Biochemist: The target is an Activator of Hsp90 ATPase 1 family protein from Actinomycetes: MHPFVLADRTRRLPPPLTVVWADLVAPRSTGVRSWLHLLPDEIAPQVISMREPGLGEAGLGEAALGDAGVGEIVWTSLWPARPDLVVLIEVAARGAETALRFRLESPVAVDDPSAVGHYRRRLNEVFFRDLRATYGQ

The starting binder is a nanobody, numbered sequentially along its chain: QVQLVESGGGLVQPGGSLRLSCAASGFTLKYYIVNWYRQVPGQGLEWVTSILPDGSTKYADSVKGRFTVSRDNPKSTVSLQMNSLKPEDTGVYYCMARIPFSRDYGHWGQGTQVTVSS

Predicted structure:
């Protein structure tokens, strides 16, 4: 069976990859420095898998961190009504910035376009409004 | 090689019980969401229950209070205890585990038939 892709969006974020990575592997939804602003019907995700951006041995001496590899993170669903959804996050360096792609996947078809639209909007807000805002944008 | 196999299905009378098992090989379930779906005749797949990596469980309203999902990570198994079965619970039950890398979407079992009938 194939996964159903409910959302897929890529945008750049101002900070370098290492900064964005740290915030994604330990998303802060509570406390003074929180950036993940959950709605009342949402829950904090768990990170269930990650693969750090690889530099491999292709780095040249003191050469700056490049985008030699893509970092990958899998979050559990923010939505208690659909705990079977997963959020796939890919990040790569783009100069001094970071490209971030998120995908929302469902193992089964989703018959509710209103719910899909809501999930898509919420993830766009999470990554490209709230996370972005923590970097002074 | 990652593999999931369901077992424990069968024919039972209304009000009876069955215990389904989902055995994983080639990986440990510790970091995975494990989902159960059923395919009821005339309908698409219906989400039944999930067990999350932290051990928390969620249930569809139609099975809440009657079904219990549990995991045994050392044995790489998930069990679905189904009590007070109704004819409406008839269908093919699938377990599914989400694989962590996006290139390898999760694995599905082949399914096990549950029939609730007099």
């Amino acid at each position: 069976m194939h996964p159903f892709v409910l959302a897929d969006r890529t945008r750049r974020l101002p900070p370098p990859l290492t900064v964005v990575w740290a915030d994604l592997v330990a998303p802060r939804s509570t406390g003074v420095r929180s950036w993940l602003h959950l709605l009342p019907d949402e829950i904090a995700p768990q990170v269930i898998s990650m693969r750090e951006p690889g530099l491999g041995e292709a780095g040249l001496g003191e050469a700056a961190l490049g985008d030699a590899g893509v970092g990958e993170i899998v979050w559990t669903s923010l939505w208690p009504a659909r705990p079977d959804l997963v959020v796939l996050i890919e990040v790569a360096a783009r100069g001094a910035e970071t490209a971030l792609r998120f995908r929302l996947e469902s193992p089964v078809a989703v018959d509710d376009p209103s719910a899909v639209g809501h999930y898509r909007r919420r993830l766009n807000e999470v990554f490209f409004r709230d996370l972005r805002a923590t970097y002074g944008q | 090689q990652v593999q999931l196999v369901e077992s424990g299905g069968g024919l039972v009378q209304p009000g009876g019980s069955l215990r389904l098992s989902c055995a994983a090989s080639g990986f440990t379930l510790k970091y995975y969401i494990v989902n159960w779906y059923r395919q009821v005749p005339g309908q698409g797949l219906e989400w039944v229950t999930s067990i999350l990596p932290d051990g928390s469980t969620k249930y569809a309203d139609s099975v809440k209070g009657r079904f219990t999902v549990s995991r045994d990570n050392p044995k790489s198994t998930v069990s679905l205890q189904m009590n007070s079965l109704k004819p409406e619970d008839t269908g093919v039950y699938y377990c599914m585990a989400r694989i962590p890398f996006s290139r390898d979407y999760g694995h599905w079992g082949q399914g096990t038939q549950v029939t609730v009938s007099s």

Structural biologist: Every structure and effect on binding here is a computed prediction, not a measurement.

Biochemist: The first step is I33P in the binder's CDR1, where isoleucine rests against target I48 and T76. True or false: it is predicted to favor binding.

Structural biologist: True, by a wide margin, so it is kept. Proline retains the I48 contact without T76, and binder D54 gains a backbone hydrogen bond to target Q46. The rigid ring may help position neighboring CDR2.

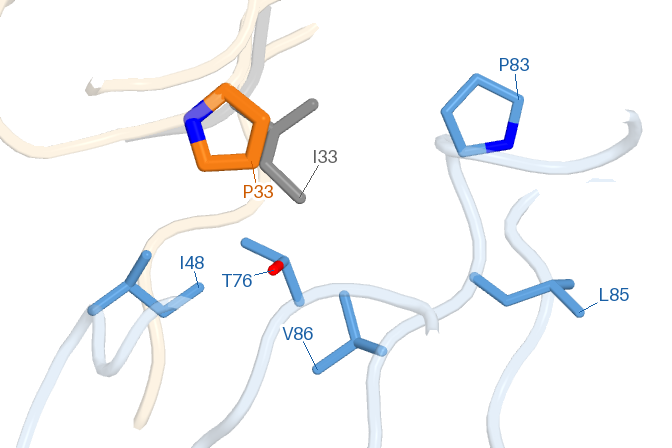
I33P near target I48 and T76, with the old side chain gray, the new one orange and target residues blue. These views use one predicted model apiece and draw its polar contacts as dashes; the text follows the consensus of the predictions, so the two can differ.

Biochemist: Next is D54T/S56E/R98K/F101I. In CDR2, D54 hydrogen-bonds to target Q46, which S56 grazes. In CDR3, R98 contacts target V86 and forms a salt bridge with E105, while F101 has no lasting partner. Stronger or weaker than the best design so far?

Structural biologist: Predicted to be much weaker, with no reliable placement on the target. Disturbing polar contacts in both loops could be responsible, but the mutations cannot be separated.

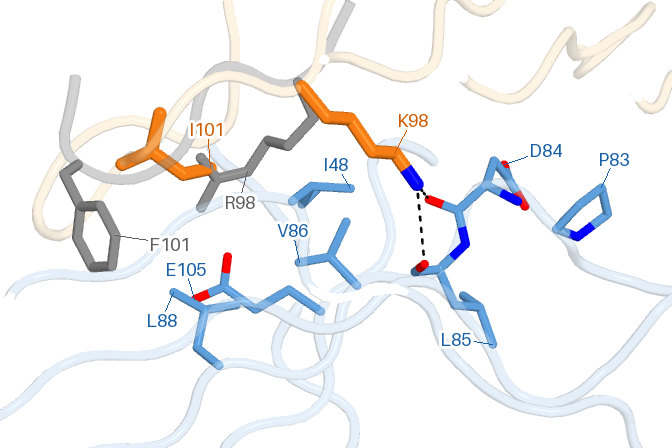
R98K and F101I, with target I48, V86 and E105.

Biochemist: What is the expected outcome of Y31M/P53T/F101I/G106D? Y31 in CDR1 brushes target I48, and P53 in CDR2 leans on target Q46. Neither F101 nor G106 in CDR3 makes a consistent contact.

Structural biologist: Likely severely impaired. The binding position becomes uncertain, leaving no contacts to point to a culprit.

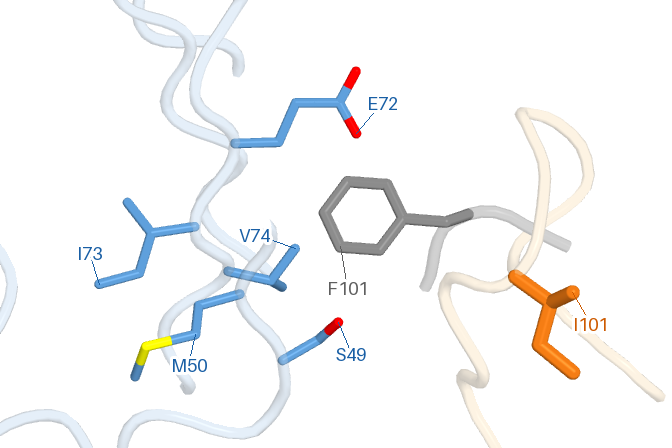
F101I, overlaid on the earlier design's pose, near target S49, M50 and V74.

Biochemist: Does S56R do anything to binding? That serine only skims target Q46.

Structural biologist: Yes, predicted binding drops sharply, and no clear arrangement emerges. A long, positively charged side chain may fit poorly at this edge.

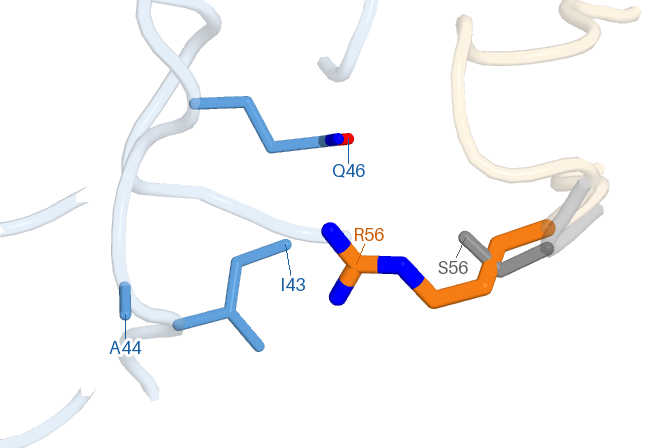
S56R beside target I43, A44 and Q46.

Biochemist: True or false: P53T alone, replacing the proline against target Q46, would favor binding.

Structural biologist: False; it is predicted to disfavor it heavily, with no dependable docking. Proline may brace the CDR2 turn in this setting.

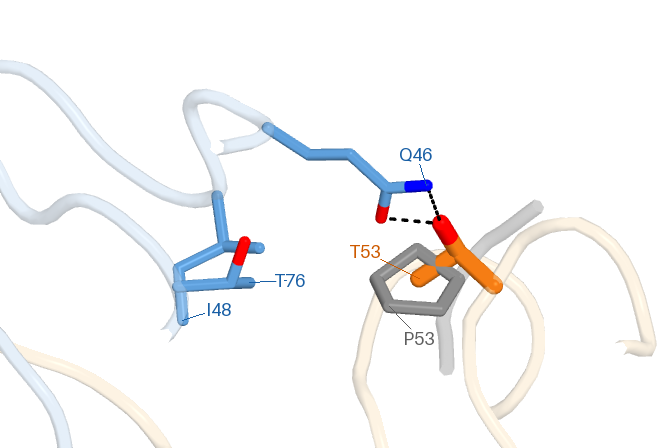
P53T with target Q46, I48 and T76.

Biochemist: N35 in CDR1 sits against target D84. Does N35S strengthen or weaken binding?

Structural biologist: It is predicted to weaken it. Serine hardly reaches D84, so the shorter side chain probably leaves that spot underfilled.

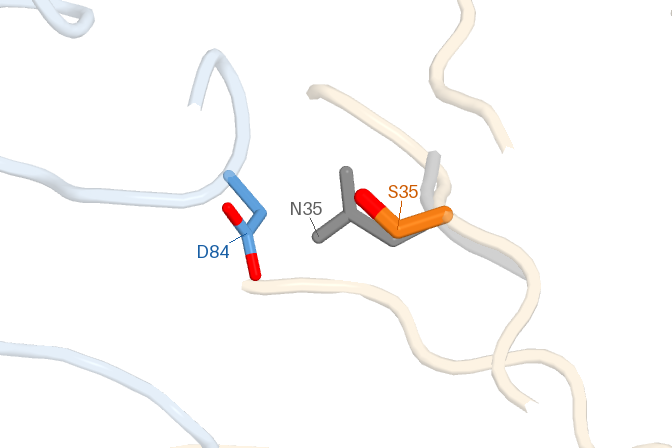
N35S beside target D84.

Biochemist: What is expected of F101G, given that this phenylalanine has no persistent target contact?

Structural biologist: Binding is likely impaired. Glycine has no partner either, so contacts don't explain it. CDR3 may become too flexible.

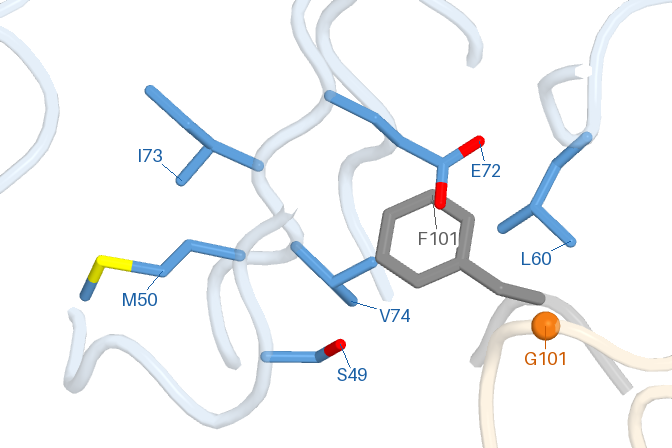
F101G near target S49, M50 and V74.

Biochemist: S50 in CDR2 lies against target P83. Does S50Y change anything?

Structural biologist: Yes, modelled binding is far weaker, and the nanobody has no well-defined position. Tyrosine is probably too bulky for the space beside that target loop.

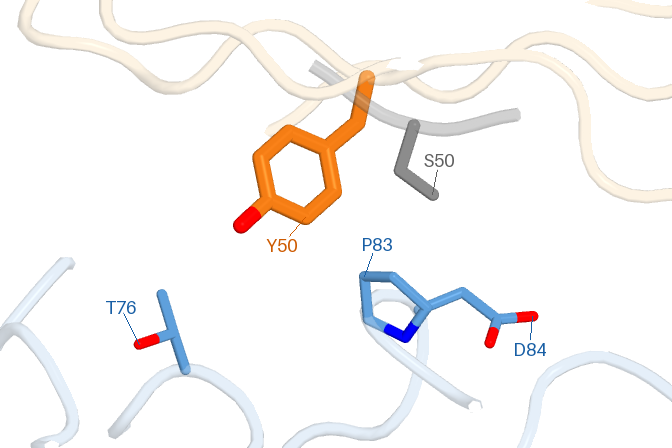
S50Y with target T76, P83 and D84.

Biochemist: Take D54S/M96Y/F101T/G106V. D54 hydrogen-bonds to target Q46, M96 in CDR3 contacts target P107, and the other two lack stable partners. True or false: this favors binding.

Structural biologist: False; the prediction is much worse, without a trustworthy complex. Altered bonding to Q46 or crowding at P107 could contribute, though neither is isolated.

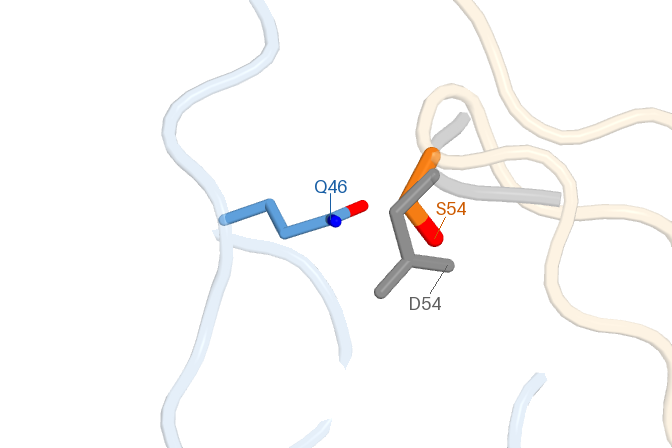
D54S beside target Q46.

Biochemist: Now N35Y/S50K/L52W/K58V. N35 meets target D84, S50 and K58 meet target P83, and L52 in CDR2 lightly touches target Q46 and P83. Stronger or weaker?

Structural biologist: Predicted to be far weaker, with the placement unresolved. Several side chains grow around one target loop, so overcrowding is plausible.

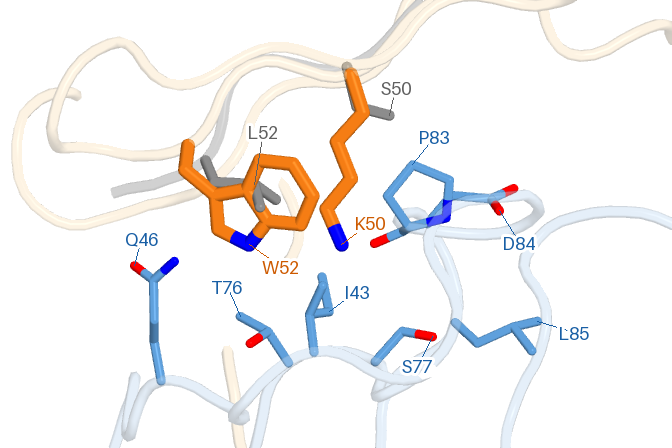
L52W and S50K, overlaid on the earlier design's pose, near target Q46, P83 and D84.

Biochemist: What is the expected result of G106Y? The glycine has no regular contact with the target.

Structural biologist: Likely improved, and it joins I33P in the best design so far. Tyrosine nestles against target P3 and P107 and hydrogen-bonds to E105. Aromatic rings stack well on prolines, and a hydroxyl suits a carboxylate. That apparently outweighs binder P100 losing target I48 and V74, and binder Y105 losing P3.

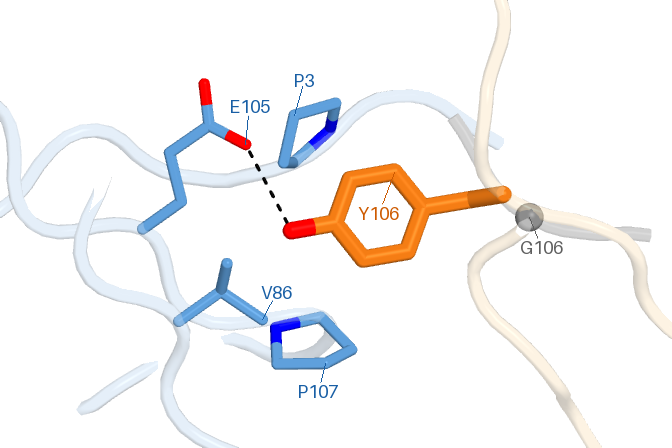
G106Y among target P3, E105 and P107.

Biochemist: With Y106 present, P53 only brushes target Q46 and I48. Does P53T matter now?

Structural biologist: Yes, predicted binding falls steeply. Threonine just grazes Q46, binder P33 loses target I48, and binder D54 loses its backbone hydrogen bond and close packing with Q46. The loop seems to shift without compensation.

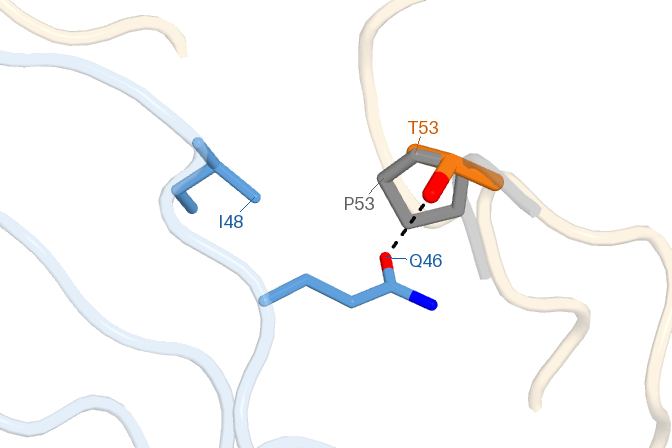
P53T in the Y106 background, with target Q46 and I48.

Biochemist: Consider Y32M/L52K/P100K/Y106Q. Y32 in CDR1 skims target I48, L52 skims Q46 and P83, and P100 rests on target S49. Y106 has the contacts just described. True or false: this favors binding.

Structural biologist: False; predicted binding is far poorer, with no convincing docked structure. Losing the ring at 106 or adding lysines near hydrophobic surface might hurt, but individual effects are unknown.

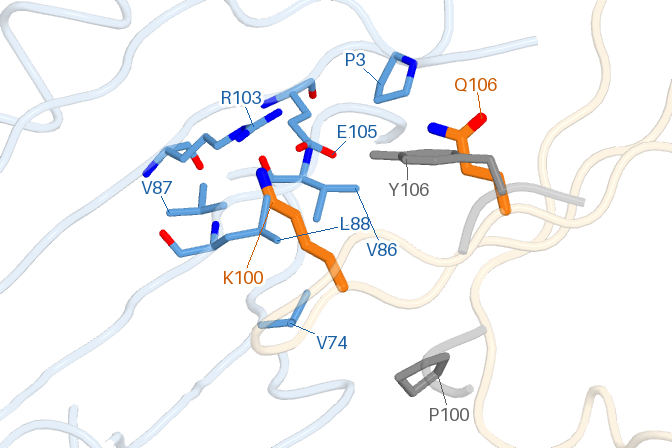
Y106Q and P100K, overlaid on the earlier design's pose, near target P3, V74 and E105.

Biochemist: Y106L alone replaces the tyrosine touching target P3, P107 and E105. Does it strengthen or weaken binding?

Structural biologist: It is predicted to weaken it greatly. Leucine still contacts both prolines and adds a backbone-to-backbone hydrogen bond with target M1, but the E105 bond disappears. Elsewhere, binder P53 gains target I48, F101 gains V74, and K58 loses P80. Hydrophobic bulk alone seems a poor substitute for tyrosine's ring and hydroxyl.

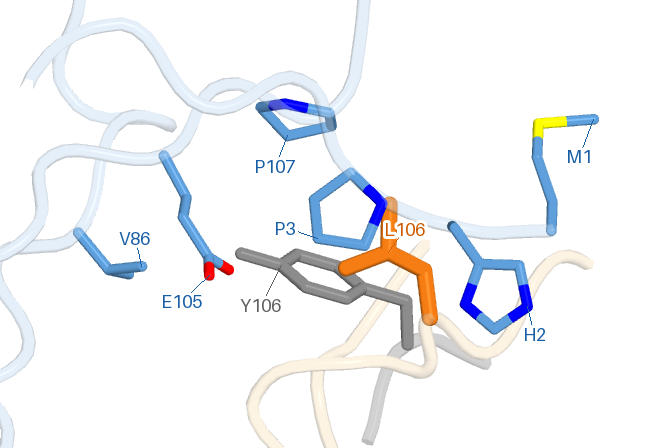
Y106L with target M1, P3, E105 and P107.

Biochemist: What is expected of P53T/K58F/F101G/S102R? P53 grazes target Q46 and I48, K58 lies on target P80 and P83, and F101 and S102 in CDR3 have no enduring contacts.

Structural biologist: Likely improved, so all four are kept. T53 now hydrogen-bonds to target Q46, while F58 covers target I43, P80 and P83, a nonpolar patch suited to an aromatic ring. G101 and R102 find no lasting partners. Binder P33 again loses I48, and D54 its backbone bond and packing with Q46.

P53T and F101G each fared badly alone, so context matters. F58 might settle CDR2 where threonine can bond, but no variant isolates it.

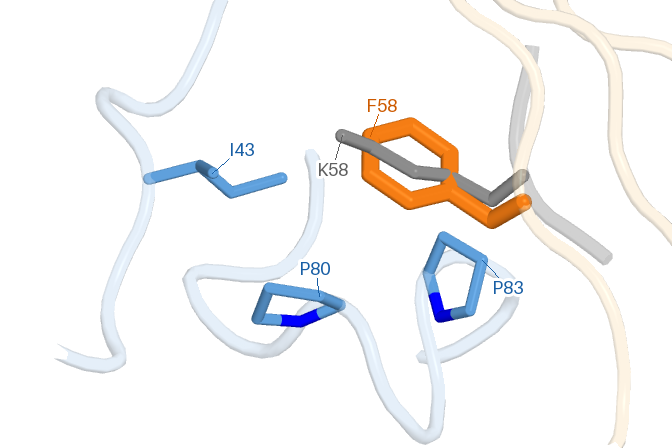
K58F against target I43, P80 and P83.

Biochemist: Which design is best overall?

Structural biologist: This one, I33P/P53T/K58F/F101G/S102R/G106Y, with a confidently modelled interface and far better predicted binding than the start: QVQLVESGGGLVQPGGSLRLSCAASGFTLKYYPVNWYRQVPGQGLEWVTSILTDGSTFYADSVKGRFTVSRDNPKSTVSLQMNSLKPEDTGVYYCMARIPGRRDYYHWGQGTQVTVSS

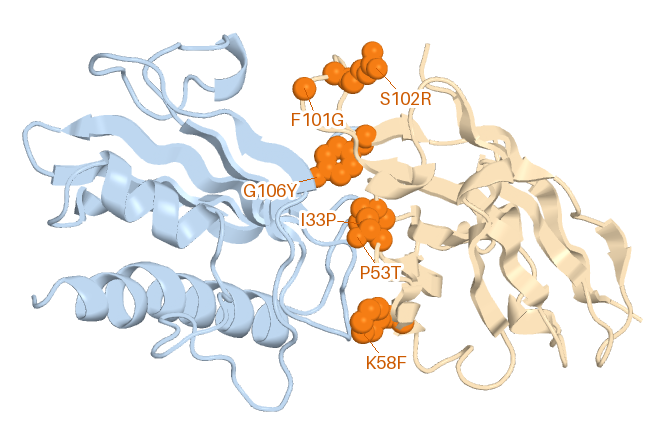
The final complex, with the target pale blue, the binder pale orange and side chains that differ from the start as orange spheres.

Biochemist: So what does this target want from a binder?

Structural biologist: The predictions favor covering its exposed prolines with aromatic and nonpolar side chains, supported by hydrogen bonds. Binder position 106 prefers tyrosine, spanning target P3 and P107 and bonding to E105. Binder M96, W108, L45 and Y37 complete the cover over target M1, P107 and V108, with R98 on target V86 and P100 on S49.

Around the target's P80 to D84 loop, the best design uses aromatic W47 and F58, a small serine at 50, asparagine at 35 and Y37's hydrogen bond to D84. Target Q46 pairs with polar T53 and D54. Proline at binder position 33 is favored over isoleucine.

The predictions argue against tyrosine at 50, arginine at 56, serine at 35 and leucine at 106, and against making P53T or F101G without the accompanying mutations.